Minibinder mutations against a cyanobacterial ferredoxin domain

The binder covers a surface made mostly of loops, with two exposed arginines on short helices and a strand bearing a tryptophan. This surface belongs to a (2Fe-2S) ferredoxin domain-containing protein from Cyanobacteriota, and the sequence shown may be one domain of it. All structures and binding effects here are computed, not measured, and could be mistaken.

Target: MADFSTSPSLDRVTSPNEPRPQVFVCQHRSCANNGSAETLQAFQRENLEAFDVLGCGCLGQCSSGPTVRVTSDETWYCRVKAADVPHIVDRHLKGGEPVEEKLNSRIHRMVWGMGNG

Starting binder, 78 residues: SRKRRIIMKRLRKILNKNKEKYKKLHPSNPPELSEEQQDLLEDLDLMFPEDFEGLEIYFIVSELSKEEVDEFMKIINQ

The binder's second helix lies along target residues H28 to S30 and C58 to S63. The flanking loops and third helix reach target R69, W76, R106 and their neighbours. Mutations are always in the binder, and each candidate is made from the current lead, initially the starting design.

Candidate 1. With N29D, G54A and Y58R, affinity for the target will probably fall sharply. No reliable bound arrangement emerges. In the lead, loop residue G54 hydrogen-bonds through its backbone to target Q61 and R106, Y58 rests on target L59, and N29 only grazes target R69. A methyl group could crowd the glycine's close approach, but the three effects cannot be separated.

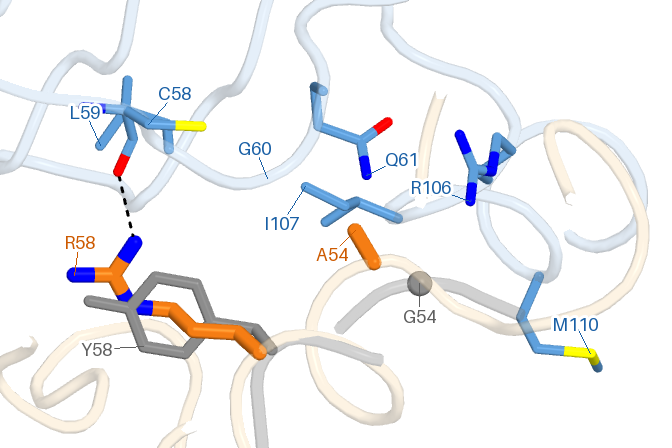
G54A and Y58R near target L59, Q61 and R106, with old side chains gray, new ones orange and target residues blue. The close-ups each come from a single predicted structure, whose polar contacts are dashed; only those that persist from model to model count as bonds in the text.

Candidate 2. The E35K, L46Q variant is predicted to bind better than the current lead. On helix 2, Q46 keeps the leucine's contact with target S63 and adds a hydrogen bond to target S30. An amide plausibly suits these two serines better than a hydrocarbon does. Position 35 has no lasting contact in either form, though its charge reversal may contribute. Both mutations carry forward.

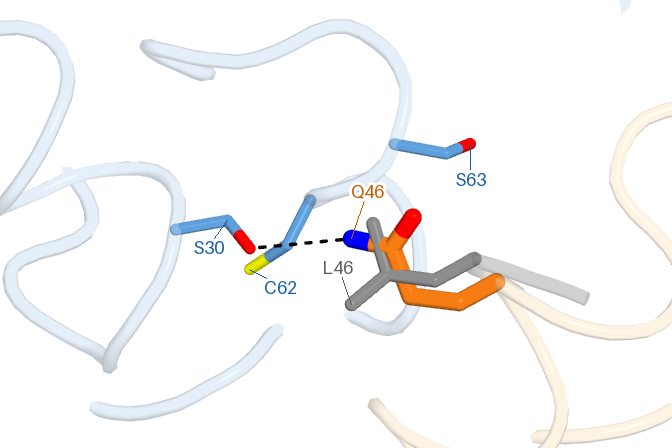
L46Q beside target S30, C62 and S63.

Candidate 3. Owing to D39F and E53R, the modelled complex weakens greatly. Its geometry becomes uncertain. D39, on helix 2, normally hydrogen-bonds to target H28 and forms a salt bridge with target R29, while loop residue E53 pairs with target R109. Neither replacement can offer an arginine a negative charge, which is the likely cost.

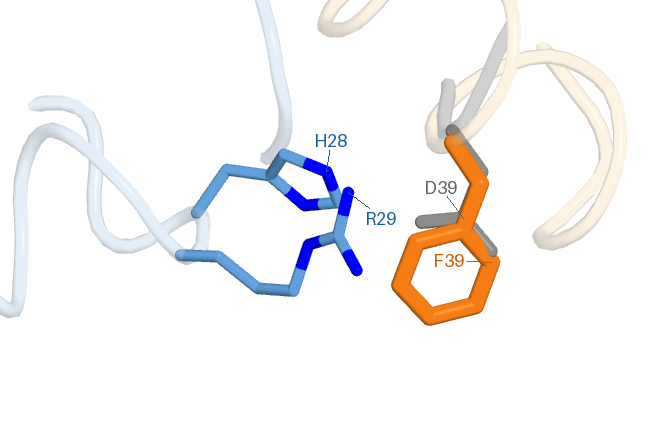
D39F beside target H28 and R29.

Candidate 4. Given Y22L, P30M and E32I, affinity will probably increase. In the loop after helix 1, P30 lies against target R69, whereas M30 lies against target W76, and binder S28 loses its backbone hydrogen bond to that arginine. Methionine's flexible, sulfur-containing chain is a good partner for an aromatic ring. Positions 22 and 32 make no persistent contact but may affect the fold. All three join the lead.

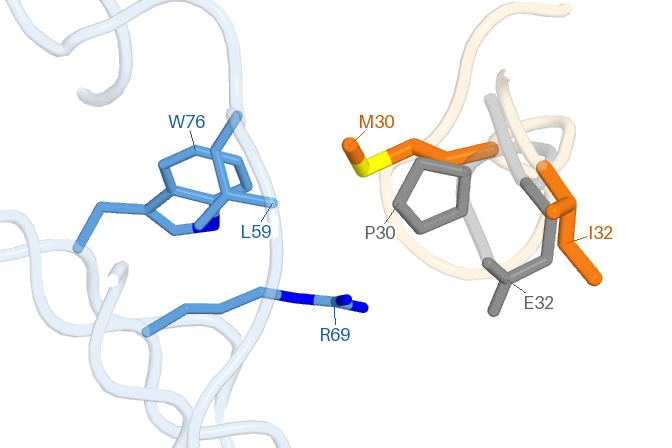
P30M and E32I with target L59, R69 and W76.

Candidate 5. The D39E, E42H, F52Q variant is expected to be a far poorer binder than the lead. The model cannot place it with confidence. E42, on helix 2, normally hydrogen-bonds to target H28 and S30, lies against target C62 and pairs with target R29. Histidine lacks the charge for that pairing, and E39 may be too long to copy the aspartate's bonds. F52 only brushes target R106.

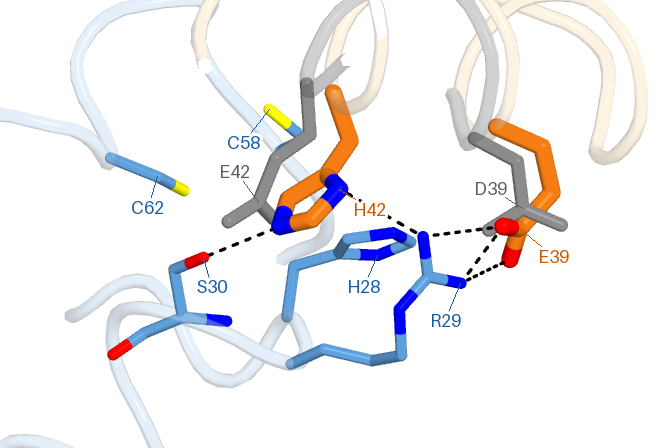
E42H and D39E with target H28, R29, S30 and C62.

Candidate 6. D45F, F52Y and Y58L together weaken the predicted complex severely. No dependable binding mode remains. D45, on helix 2, nestles against target G60 and Q61, hydrogen-bonds to S63 and the backbone of target C62 and S63, and pairs with target R106. Phenylalanine is bulky and cannot make these polar bonds. Y58L also removes the ring that covers target L59.

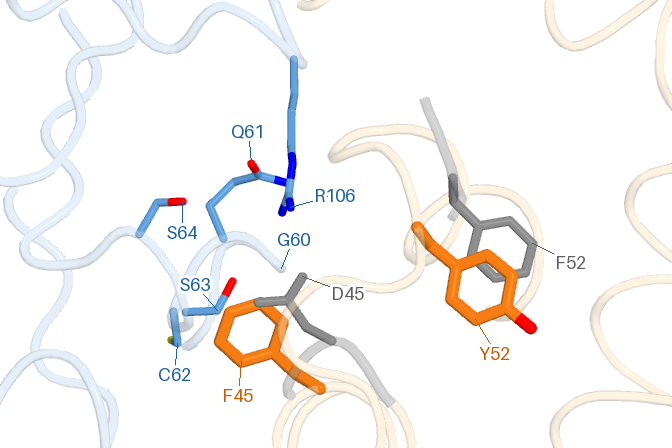
D45F and F52Y with target G60 to S64 and R106.

Candidate 7. With P27I and Q46E, affinity will probably drop steeply. Loop residue I27 retains the proline's contacts with target R69 and E74, but touches target W76 instead of W112. E46 still hydrogen-bonds to target S30 but leaves S63. These small shifts hardly explain the size of the loss. Another acid beside binder E42, D43 and D45 may be unfavorable.

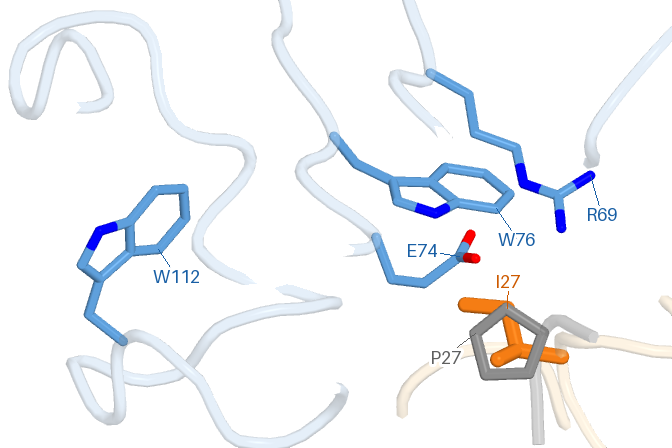
P27I with target R69, E74, W76 and W112.

Candidate 8. The E42Q, Y58F variant is predicted to bind much less well than the lead. Q42 keeps hydrogen bonds to target H28 and the S30 backbone, but the salt bridge to target R29 disappears, as does the one from binder D43. F58 barely reaches target L59. Glutamine nearly matches glutamate in shape, so charge appears to matter at 42, although Y58F may share the blame.

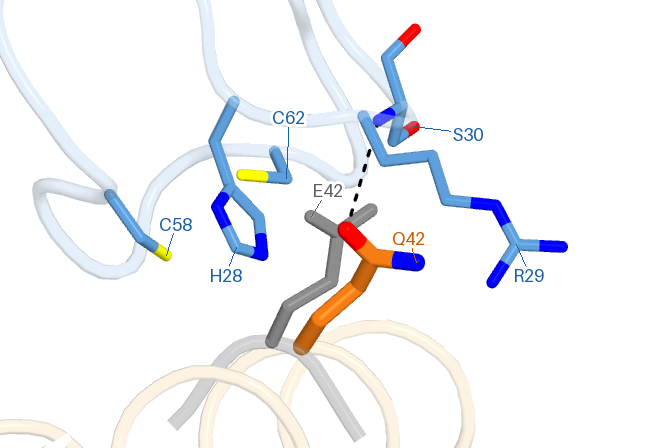
E42Q with target H28, R29, S30 and C62.

Candidate 9. Through S28K and I57L, the modelled complex strengthens. Loop position 28 only skims target R69 before and after, and position 57, on helix 3, has no regular target contact. The contacts do not explain the gain, though leucine generally favors a helix more than isoleucine does. Both mutations are kept.

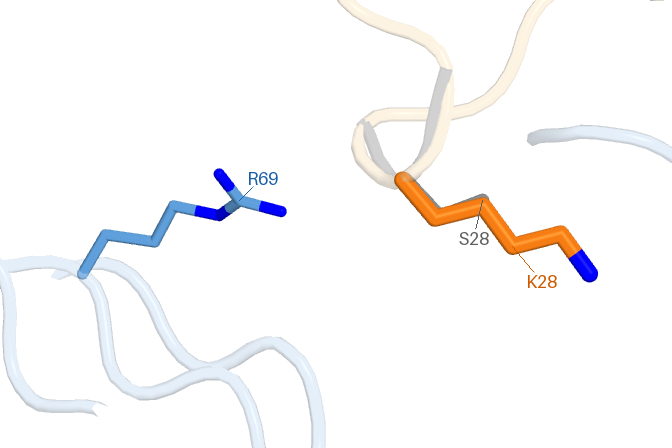
S28K near target R69.

Candidate 10. Given Q46K and Y58F, affinity will probably decrease greatly. K46 still hydrogen-bonds to target S30, but loses S63 and brings a positive charge close to target R29. The backbone hydrogen bonds from binder P49 and G54 to target R106 also vanish. F58 stays on target L59 this time, so repulsion at 46 is a plausible cause, though the missing tyrosine hydroxyl may also count.

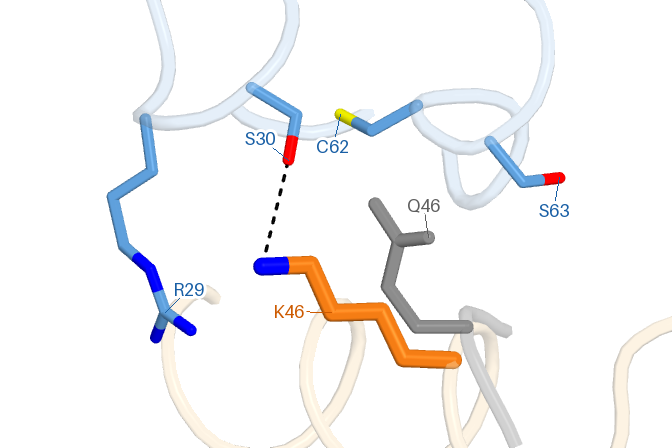
Q46K with target R29, S30, C62 and S63.

Candidate 11. The K24G, Y58R variant is expected to bind far more weakly than the lead. Where the tyrosine on helix 3 sits against target L59, arginine makes only glancing contact with target C58 and L59. A charged group seems a poor cover for this nonpolar spot. Position 24 has no stable contact, but glycine could loosen helix 1.

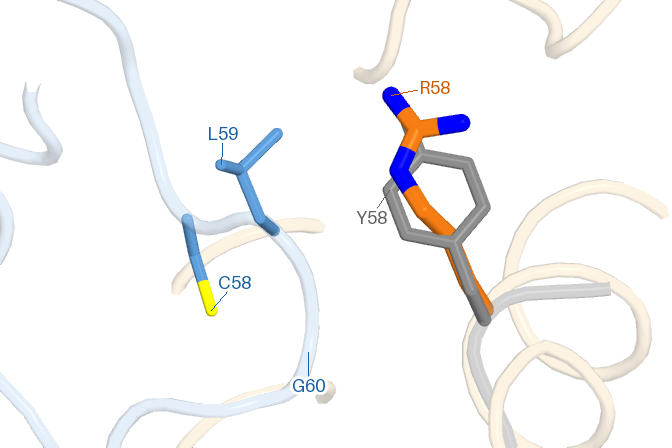
Y58R with target C58, L59 and G60.

Candidate 12. Owing to D39I, E42H and G54T, the predicted complex becomes much weaker. Its arrangement is too uncertain to assign new contacts. Two of the acids that grip target H28 and R29 are gone, and a branched side chain replaces the glycine whose backbone meets target Q61 and R106. Any of these could be costly.

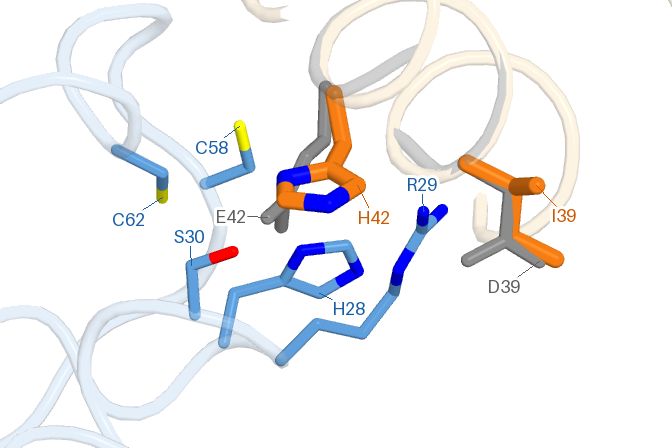
E42H and D39I, laid onto the earlier design's pose, with target H28, R29, S30 and C62.

Candidate 13. With D39Y and D45S, affinity will probably fall a long way. Y39 leans on target H28 but makes none of the aspartate's bonds to H28 or R29. S45 manages one hydrogen bond, to the target G60 backbone, giving up target C62, S63 and R106. The binder still docks, but ring contact and a small hydroxyl appear to be poor substitutes for two carboxylates.

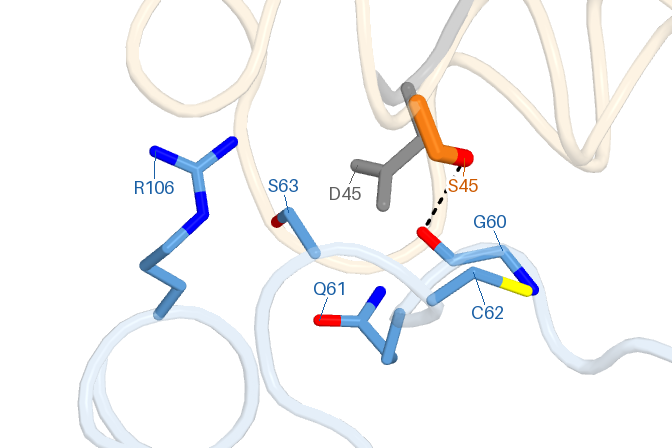
D45S with target G60 to S63 and R106.

Candidate 14. The K24H, E42W, D45T variant is predicted to be a much worse binder than the lead. No convincing placement is found. K24 has no steady partner to lose, so the likelier cause is removal of the acids that pair with target R29 and R106. Tryptophan may also be too large for the space beside target S30 and C62.

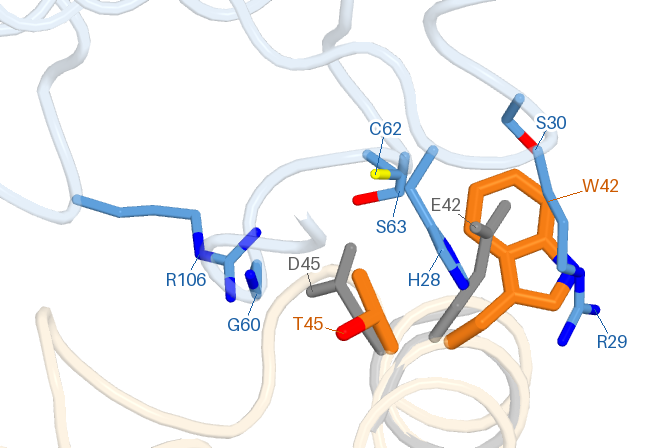
E42W and D45T, laid onto the earlier design's pose, with target H28, R29, S30, S63 and R106.

Candidate 15. E42G and D45N weaken the modelled complex drastically. The binder again has no well-defined position. Glycine removes the side chain that reaches target H28, R29 and S30, and can destabilize helix 2. Asparagine preserves the aspartate's size but cannot form a salt bridge with target R106.

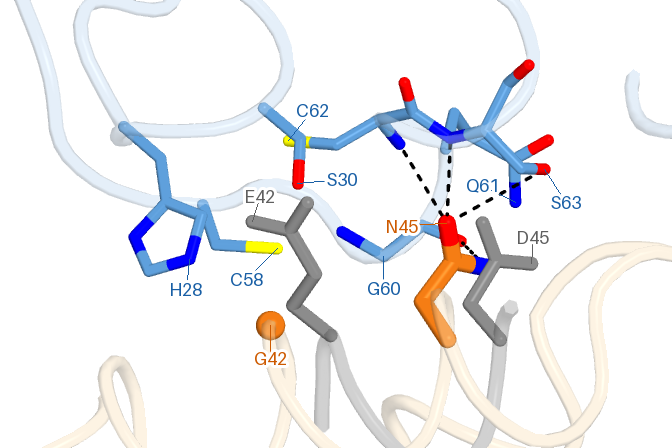
D45N and E42G with target H28, S30 and G60 to S63.

Candidate 16. Given P27I and L55N, affinity will probably decrease. L55, on helix 3, fits against target W76, I107, M110 and W112, whereas N55 touches its surroundings only lightly. A short polar amide likely fills this hydrophobic patch poorly. I27 again trades target W112 for W76, and here loses the backbone bond to target R69. The loss is smaller than in candidate 7, which shares P27I, suggesting that Q46E contributes there.

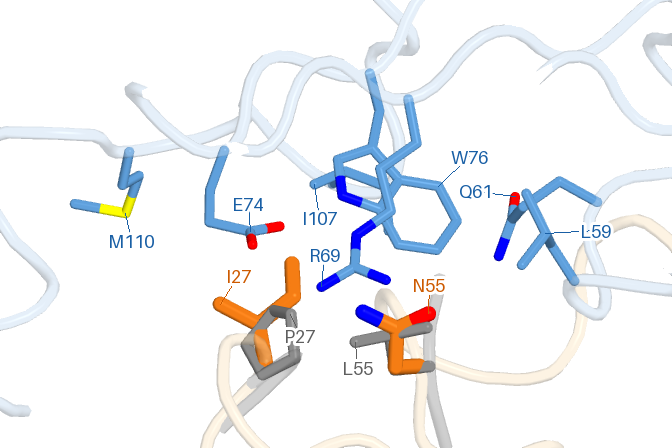
L55N and P27I with target R69, E74, W76, I107 and M110.

Candidate 17. The N16D, L25Y variant is predicted to bind better than the lead. Position 16, on helix 1, has no sustained contact either way. Loop position 25 goes from grazing target W112 to grazing target G113. The contacts offer no clear reason for the improvement. Both mutations are retained.

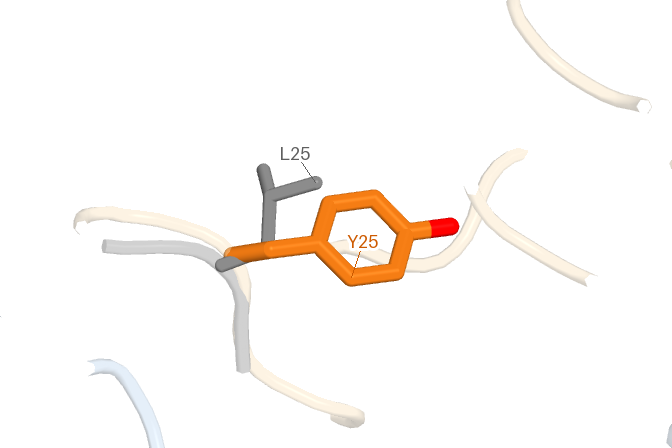
L25Y, with no target residue close enough to be drawn.

Candidate 17 is the best design overall, carrying N16D, Y22L, L25Y, S28K, P30M, E32I, E35K, L46Q and I57L. It has a confidently modelled interface and is predicted to bind far better than the starting design.

Final binder: SRKRRIIMKRLRKILDKNKEKLKKYHPKNMPILSKEQQDLLEDLDQMFPEDFEGLELYFIVSELSKEEVDEFMKIINQ

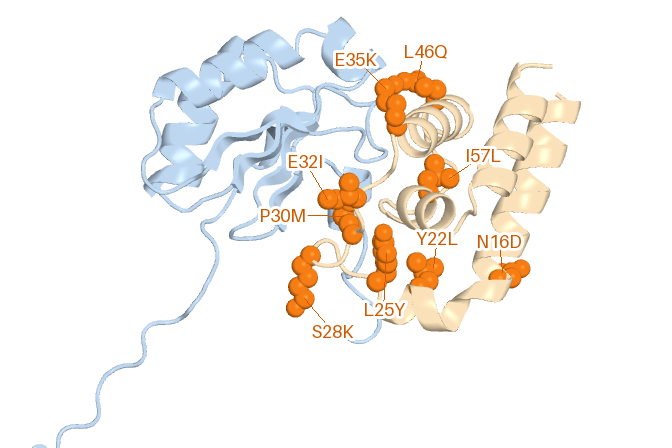
The whole final complex, with the target pale blue, the binder pale orange and side chains that differ from the start as orange spheres.

The predictions favor an acidic face on helix 2. Binder D39, E42 and D43 gather around target R29, with the first two also bonding to target H28, while D45 joins the target C62–S63 backbone and R106. Binder Q38 and L41 add contact at target C58. At 46, neutral glutamine is favored beside target S30 and S63.

Around this polar core, the predictions favor leucine at 55 and methionine at 30 against target W76, proline at 27 near target E74 and W112, and tyrosine at 58 over target L59. Glycine at 54 appears to let the backbone approach target Q61.

They argue against replacing the acids at 39, 42 or 45, putting either charge at 46, enlarging G54, making 55 polar or replacing Y58. The predicted gains come from the rim of the interface and positions beyond it. Because every candidate combines mutations, each preference for a single position remains an inference.